# Reshaping a nanobody against a fatty-acid binding protein

The target is a cytosolic fatty-acid binding protein domain from Archelosauria: MVDAFVGTWKLVDTNNFDEYMKALGVGFATRQVAGFTKPTTIIELDGDKVTVKTQSTFKNTEITFKLGEEFDETTADDRHVKSLVTLDGGKLIHVQKWEGKETSLVRELKDGKLVLTLTMGNVVSTRTYEKAT

The starting binder is a 123-residue nanobody: EVQLVESGGGLVQPGGSLTLSCAASGFTVSSNLMAWYRQAPGKKRELVAYIVGDGATSYMDSVKGRFTISRDNAKNSVYLQMNSLRAEDTAVYYCAKIDMGLLLLRPGDYAYWGQGTLVTVSS

Backbone model:
């Protein structure tokens, strides 16, 4: 099931991402740099370990995890969070918790595209990726 | 303690060139994300270009091929070479240091700005 997410994915559409970043507390200048960037997401599987890489001119990040096992993550916006990734109903659900706050990053496949749904409180953003070669 | 001082703005004809300079003190430009922003009269400030610690650069679409961001680590300075200038490039240009590390400690905008330098592109 995670196998379906494996690949290289390029950002092709985004909605409400500035408001999501505001909800995280990201400042104006940083939001412009981040919003200006069209990252590539690479998802790999090695046994029971999942690696998610995000590559851009702004910042490169890489996390490796096992489903259902909490891990420490430093995010692209430099939050230090406790992360848990689960697979439920065909969705790859990534929850980040820090300082009593929570955000979710939900990945699902729809019509051959990777749809990332970002939620912080009442703010929802979607970012759509297409598979690269 | 962080200071950014822009210079090199002025009046130039369409098709002309200018080099903007940003002298930095209180931090090392090579260890930080450095950017140029601009603000035209009555408009919001917008990102023009940035350079990150490893030297990678990025540009807004309308300036690609015309503008080049660079830095001189020995002089602790950042530059914006602007070629083939157009009337729509008229703005106050700001140098910025973006401090991603402070986001972990408190909410807000962690950008440090200079006072700006005016570029006017006019016949």
């Amino acid at each position: 099931m995670v196998d379906a997410f494996v690949g290289t994915w390029k950002l092709v559409d985004t909605n409400n991402f500035d408001e999501y970043m505001k909800a995280l507390g990201v400042g104006f200048a940083t939001r412009q740099v981040a919003g200006f960037t069209k990252p590539t997401t690479i998802i790999e599987l090695d046994g029971d370990k999942v690696t998610v890489k995000t590559q851009s001119t702004f910042k490169n990040t890489e996390i490796t995890f096992k489903l259902g096992e909490e891990f420490d993550e430093t995010t692209a916006d430099d939050r230090h969070v406790k992360s848990l990734v689960t697979l439920d109903g065909g969705k790859l659900i990534h929850v980040q918790k820090w300082e009593g706050k929570e955000t979710s990053l939900v990945r699902e496949l729809k019509d051959g595209k990777l749809v990332l749904t970002l939620t912080m409180g009442n703010v929802v953003s979607t970012r759509t990726y297409e598979k690269a070669t | 303690e962080v200071q950014l001082v822009e210079s090199g703005g002025g009046l130039v004809q369409p098709g002309g060139s200018l080099t903007l300079s940003c002298a930095a003190s209180g931090f090392t430009v090579s260890s930080n994300l450095m950017a140029w922003y601009r603000q035209a009269p009555g408009k919001k400030r917008e990102l023009v270009a940035y350079i990150v610690g490893d030297g990678a650069t990025s540009y807004m679409d309308s300036v690609k091929g015309r503008f080049t961001i660079s830095r001189d680590n020995a002089k602790n300075s950042v530059y914006l070479q602007m070629n083939s200038l157009r009337a729509e490039d008229t703005a106050v240009y700001y140098c910025a240091k973006i401090d991603m590390g402070l986001l972990l400690l408190r909410p807000g905008d962690y950008a440090y700005w200079g006072q700006g330098t005016l570029v006017t592109v006019s016949s």

The site centres on a helical stretch of the target, Phe28 to Phe36, and neighbouring loops carrying Thr57, Phe58, Asp77 and Asp78. The nanobody meets it with framework, CDR1, CDR2 and CDR3 residues, numbered sequentially rather than by an antibody scheme. All structures and binding outcomes here are computed predictions, not measurements.

## Step 1: Ser58→Asp/Met100→Phe/Leu105→Tyr/Ala111→Ile

The predicted grip on the target tightens greatly, and this becomes the working design. Phe100 keeps target Thr30 and Phe58 and trades Asp77 for Val33. Ile111 covers target Phe28 and Ala29, where alanine hardly reached. Asp58 settles against target Phe36, while Tyr105 finds no steady partner.

The pose shifts, pairing binder Asp61 with target Lys38 but costing framework hydrogen bonds. Better burial of the hydrophobic helix plausibly helps, though no single change can be credited.

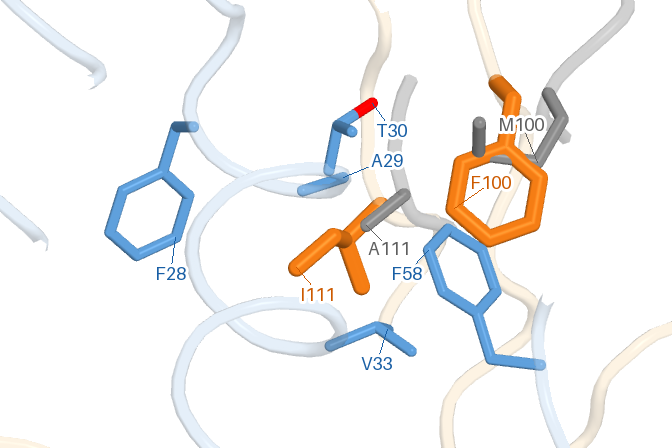
Met100→Phe/Ala111→Ile by target Phe28, Ala29, Val33 and Phe58, with the old binder overlaid on the new pose, old side chains gray, new ones orange and target residues blue. The close-ups each come from a single predicted structure, whose polar contacts are dashed; the text goes by what most predictions agree on, which may be fewer bonds.

## Step 2: Leu33→Val/Arg106→Leu

This pair is expected to weaken the complex severely, and no reliable pose emerges. Leu33 lay against target Val33, and Arg106 formed a salt bridge with target Asp77. Valine has less reach and leucine no charge, so either could be responsible.

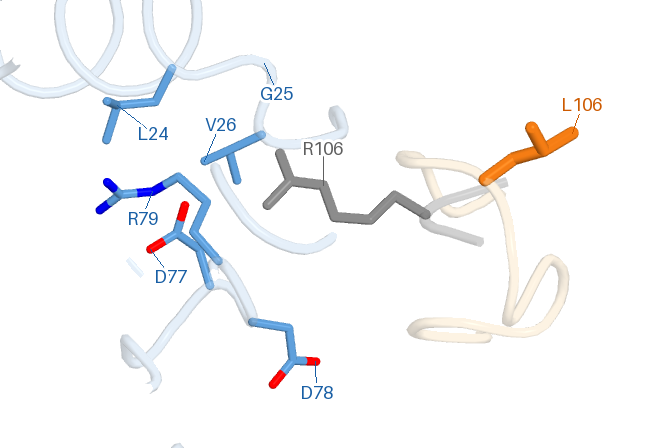
Arg106→Leu near target Gly25, Asp77 and Asp78.

## Step 3: Asp99→Tyr/Phe100→Val

The variant comes out as a far weaker predicted hit than the working design, and its placement is uncertain. Asp99 only grazed target Ala29, whereas Phe100 sat among target Thr30, Val33 and Phe58. Valine probably underfills that space, although the bulky tyrosine may also interfere.

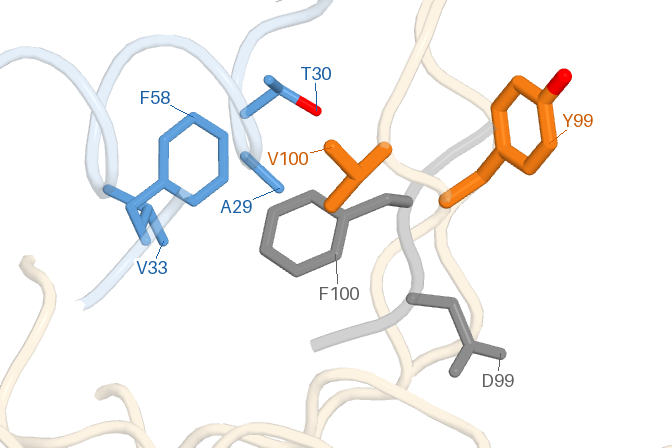
Asp99→Tyr/Phe100→Val beside target Ala29, Thr30, Val33 and Phe58.

## Step 4: Tyr59→Val/Asp109→Asn

This is modelled as a much worse binder, with no dependable pose. Tyr59 merely brushed target Phe36. Asp109, however, hydrogen-bonded to the target backbone at Phe28, Ala29 and Thr30. The exposed NH groups at the start of a helix suit a carboxylate, and neutral asparagine is probably a poor substitute.

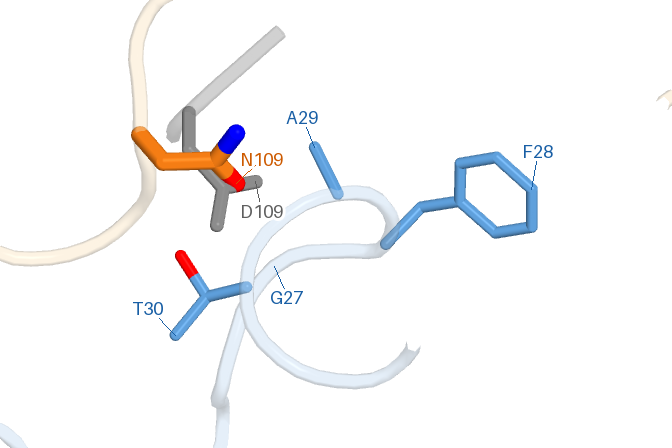
Asp109→Asn against target Gly27 through Thr30.

## Step 5: Tyr50→Trp/Asp99→Ser/Leu103→Thr/Asp109→Asn

The variant is dropped, with far poorer predicted binding and no settled pose. The helix-capping charge disappears again, along with the Tyr50 hydroxyl that bonded to target Thr37 and Thr57 and the leucine beside target Asp78. Their effects cannot be separated.

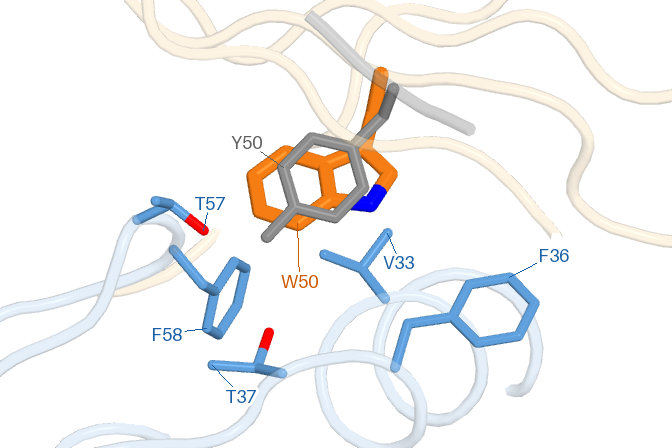
Tyr50→Trp among target Val33, Phe36, Thr37 and Thr57.

## Step 6: Leu33→Met/Leu103→Val/Tyr110→Leu/Ile111→Leu

Computed binding moves sharply downward. Met33 and Leu111 keep their predecessors' partners, but Val103 lets go of target Asp78, and Leu110 loses a marginal touch on target Ala29. Binder Ala56, Ile98 and Asp109 also give up contacts, suggesting that small losses of fit add up.

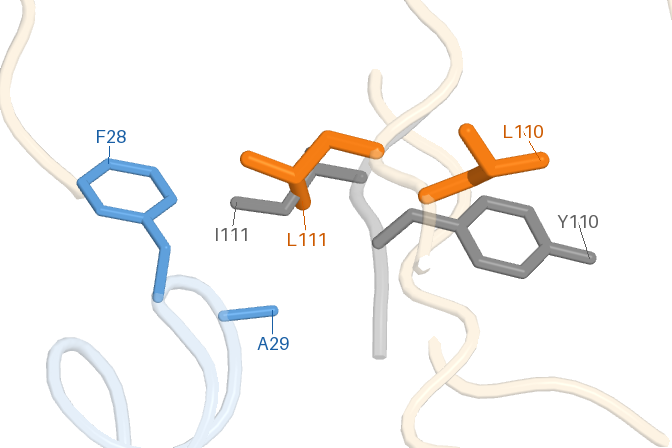
Tyr110→Leu/Ile111→Leu beside target Phe28 and Ala29.

## Step 7: Asp109→Met/Tyr110→Thr

The modelled grip loosens drastically, and the binder cannot be placed reliably. Tyr110 had little contact with the target, so the likelier cause is methionine, which cannot reproduce the hydrogen bonds Asp109 made to the helix.

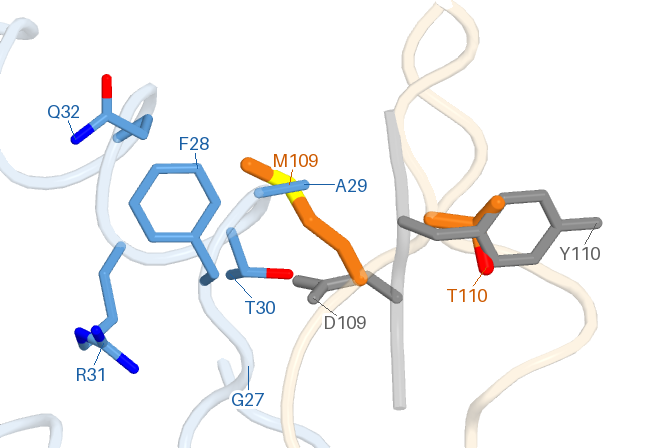
Asp109→Met/Tyr110→Thr overlaid on the earlier pose, by target Gly27 through Gln32.

## Step 8: Ile98→Gly/Asp109→Val

These changes are expected to weaken the complex greatly, and they leave its geometry unresolved. Glycine removes the side chain that rested on target Val33 and may loosen CDR3, while valine offers the target's backbone NH groups no acceptor.

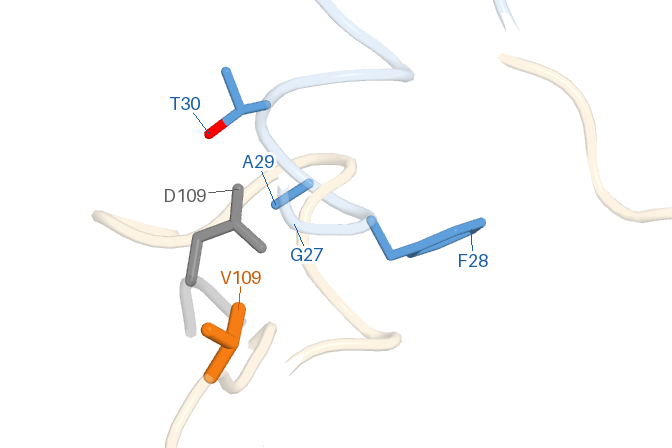
Asp109→Val overlaid on the earlier pose, by target Gly27 through Thr30.

## Step 9: Asp58→Glu/Pro107→Gly

This is a stronger predicted hit and becomes the working design. Longer by a methylene, Glu58 keeps target Phe36 and reaches a hydrogen bond with Thr57. Gly107 edges up to target Gly25 and Gly27, where proline made no lasting contact, and binder Tyr105 now meets target Asp78. Extra reach, a freer loop or both may explain the gain.

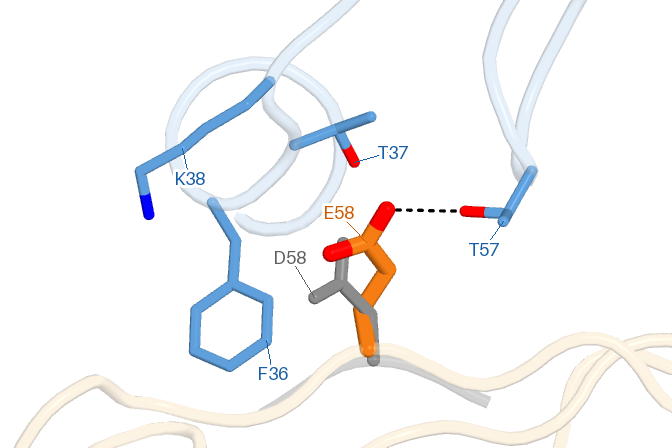
Asp58→Glu near target Phe36, Thr37, Lys38 and Thr57.

## Step 10: Tyr59→Trp/Arg106→Thr

The variant is predicted to be a far worse binder than the working design. Trp59 remains peripheral. Arg106, by now paired with target Glu99, gives way to a threonine that only skims target Gly25, and binder Tyr105 leaves target Asp78. The lost salt bridge is a reasonable suspect.

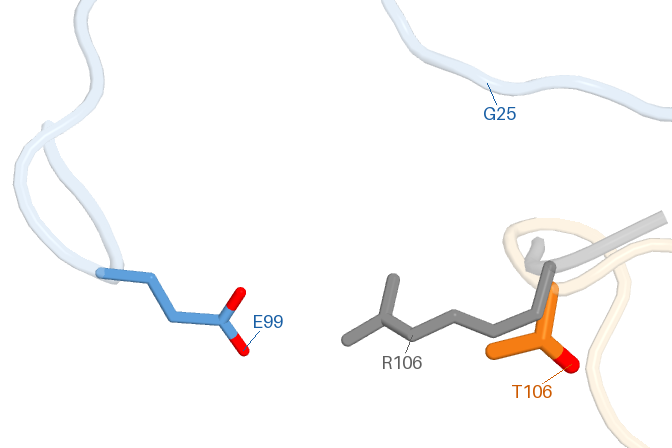
Arg106→Thr with target Gly25 and Glu99.

## Step 11: Tyr105→Phe/Ile111→Ala

This pair is discarded because modelled binding is much worse. Phe105 loses tyrosine's hold on target Asp77 and Asp78, and Ala111 no longer covers target Phe28. The pose shifts, restoring the original contact of binder Tyr37 with target Ala29 and separating binder Asp61 from target Lys38. This partly reverses step 1, suggesting that bulk at 111 helps set the orientation.

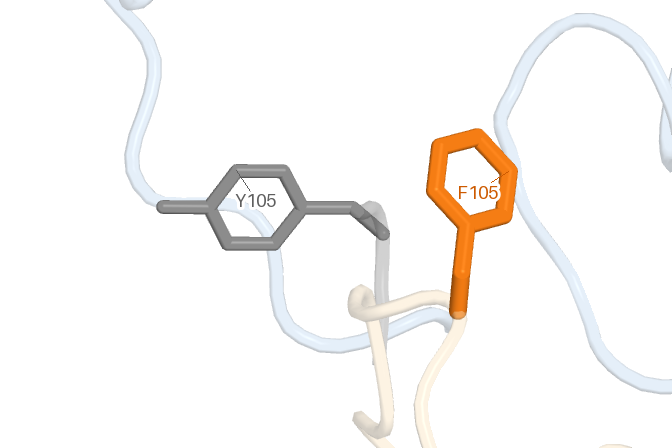
Tyr105→Phe with the old binder overlaid on the new pose and no target residue close enough to draw.

## Step 12: Tyr50→Ile/Tyr59→Asn

Predicted binding moves upward, and both changes are carried forward. Ile50 stays against target Phe36 and Thr57 but gives up tyrosine's hydrogen bonds and its contact with target Val33. Asn59 remains marginal. Meanwhile binder Glu58 gains target Thr37 and a hydrogen bond to the Lys38 backbone, so removing the ring may make room for the glutamate.

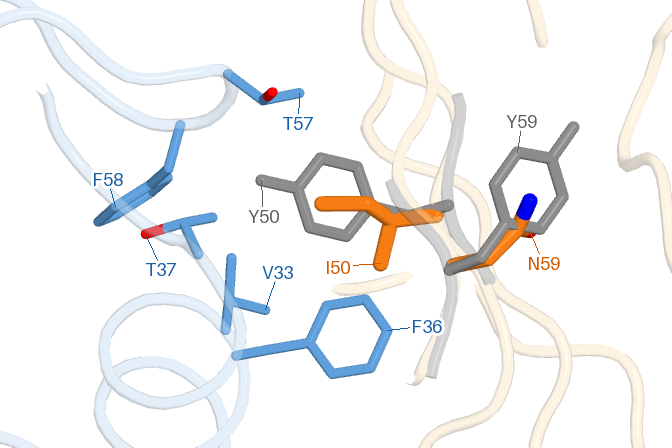
Tyr50→Ile/Tyr59→Asn by target Val33, Phe36, Thr37 and Thr57.

## Step 13: Leu33→Ile/Ile50→Leu

The computed grip loosens. Ile33 moves from target Val33 to Phe58, Leu50 exchanges target Thr57 for Val33, and binder Glu58 loses its bond to the target backbone. Both swaps are between isomers, so shape seems to matter here beyond hydrophobicity.

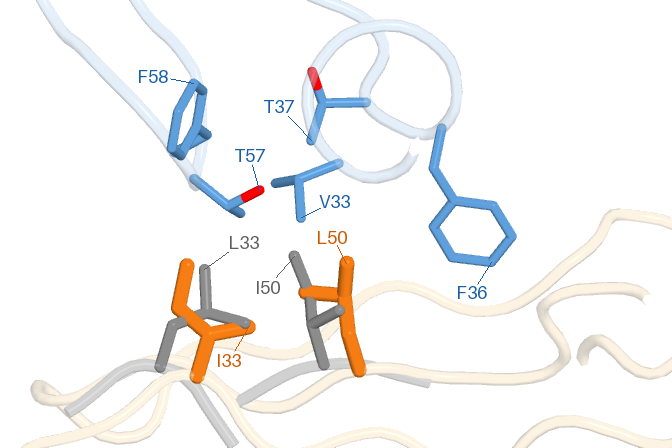
Leu33→Ile/Ile50→Leu among target Val33, Phe36, Thr57 and Phe58.

## Step 14: Glu58→Asp/Ile111→Leu

The complex is expected to be much weaker with this pair. Asp58 still touches target Phe36 but lacks glutamate's hydrogen bonds to target Lys38 and Thr57. Leu111 keeps the same partners, which points toward the shortened acid, although leucine here also featured in the loss at step 6.

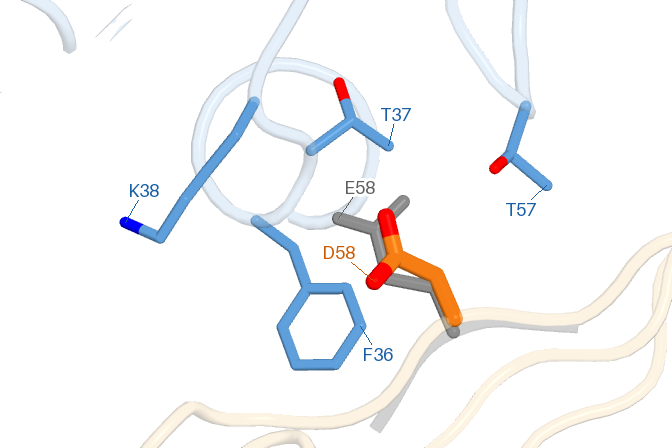
Glu58→Asp near target Phe36, Thr37, Lys38 and Thr57.

## Step 15: Glu58→Gly/Phe100→Leu

The result is a far weaker predicted hit. Glycine strips away the glutamate's hydrogen bonds and most of its packing. Leu100 keeps target Thr30 and Phe58 but trades Val33 for Ala29. Binder Asp61 also loses its salt bridge, so the damage appears to spread.

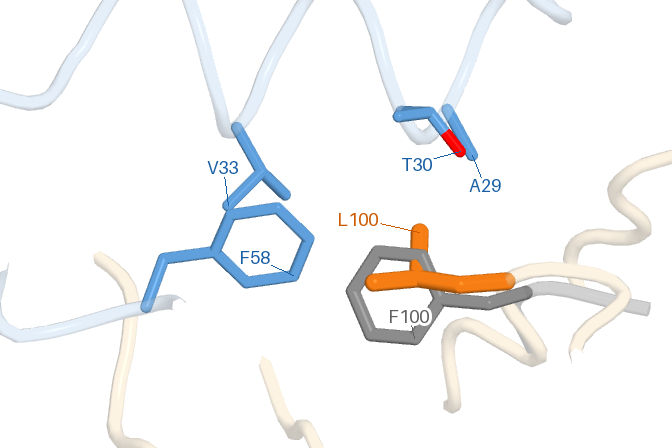
Phe100→Leu among target Ala29, Thr30, Val33 and Phe58.

## Step 16: Ile50→Tyr/Glu58→Asp/Phe100→Glu/Leu103→Asn

The model makes this a much worse binder. Tyr50 regains a hydrogen bond to target Thr57, but Asp58 loses those of glutamate, and Asn103 scarcely reaches target Asp78. Glu100 leaves target Val33 and forms a salt bridge with target Lys59, which apparently cannot repay the combined losses.

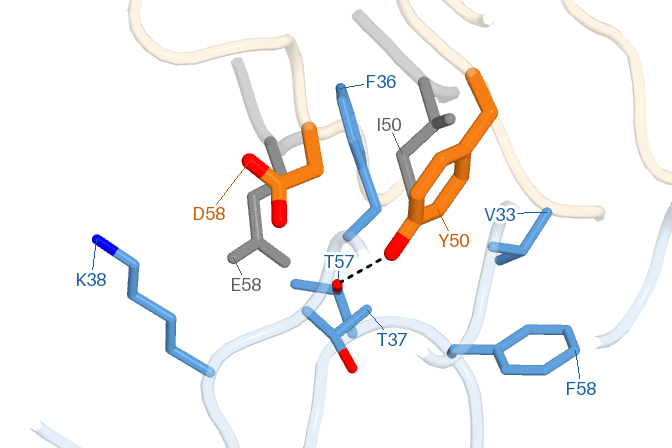
Ile50→Tyr/Glu58→Asp by target Phe36, Thr37, Lys38 and Thr57.

## Step 17: Leu102→Trp/Leu103→Val/Tyr105→Asn/Asp109→Glu

This set is dropped, as it is predicted to bind far worse. Glu109 preserves the helix cap, and Trp102 stays peripheral. Val103 and Asn105 both disengage, whereas Tyr105 had spanned target Asp77 to Arg79 and hydrogen-bonded to target Glu99. Losing that patch is the likeliest explanation.

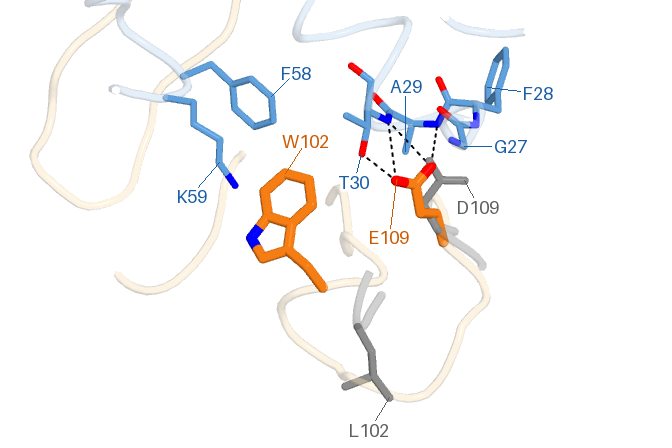
Leu102→Trp/Asp109→Glu with target Gly27 through Thr30, Phe58 and Lys59.

## Step 18: Gly107→Asn/Asp109→Val

Modelled binding falls steeply, and no trustworthy pose remains. Gly107 shared a backbone hydrogen bond with target Gly25, which a side chain might disturb, and valine again removes the helix-capping carboxylate.

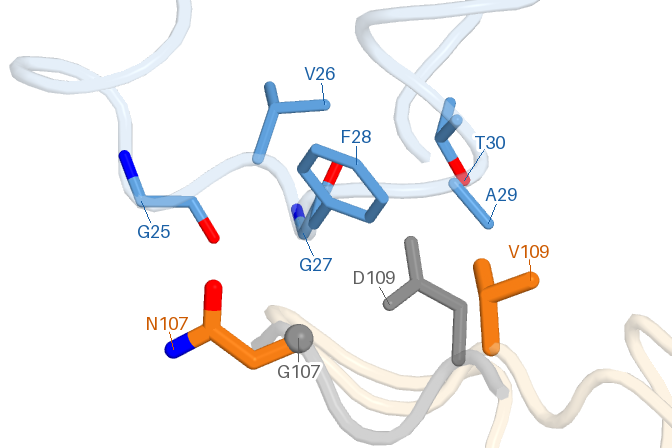
Gly107→Asn/Asp109→Val along target Gly25 through Thr30.

## The final design

The best design is the one from step 12, predicted to bind far better than the start. It carries Tyr50→Ile/Ser58→Glu/Tyr59→Asn/Met100→Phe/Leu105→Tyr/Pro107→Gly/Ala111→Ile.

Its sequence is: EVQLVESGGGLVQPGGSLTLSCAASGFTVSSNLMAWYRQAPGKKRELVAIIVGDGATENMDSVKGRFTISRDNAKNSVYLQMNSLRAEDTAVYYCAKIDFGLLLYRGGDYIYWGQGTLVTVSS

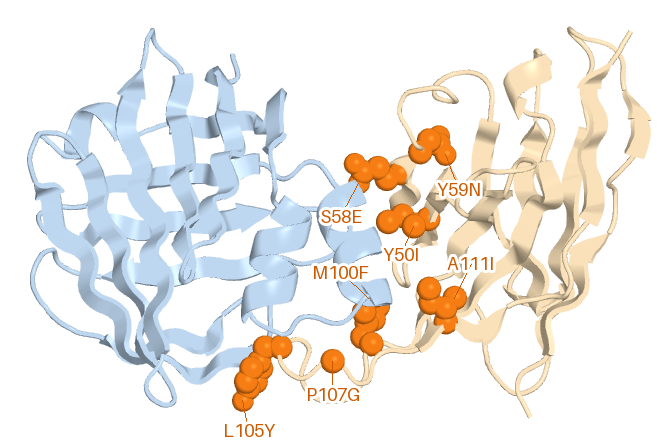
The final complex, with the target pale blue, the binder pale orange and side chains that differ from the start as orange spheres.

## What this target wants

The predictions favor a carboxylate at binder position 109, capping the target helix. Every variant without one lacks a reliable pose, although each also carries other changes. Along the helix they favor well-fitted hydrophobic side chains: Phe100 between target Val33 and Phe58, Ile111 over target Phe28 and Ala29, and Ile50 against target Phe36.

Around that core, the model prefers polar groups with reach. Binder Glu58 bridges target Thr57 and the Lys38 backbone, Asp61 pairs with that lysine, and Tyr105 and Arg106 engage the target's acidic loops around Asp77 and Glu99, flanked by binder Leu103 and Gly107.

On this evidence, avoid neutralizing binder 106 or 109, shortening 58 or 103, and shrinking 100, 105 or 111. Even exchanging leucine and isoleucine deserves caution. Because the changes always come in groups, each single-position preference remains an inference.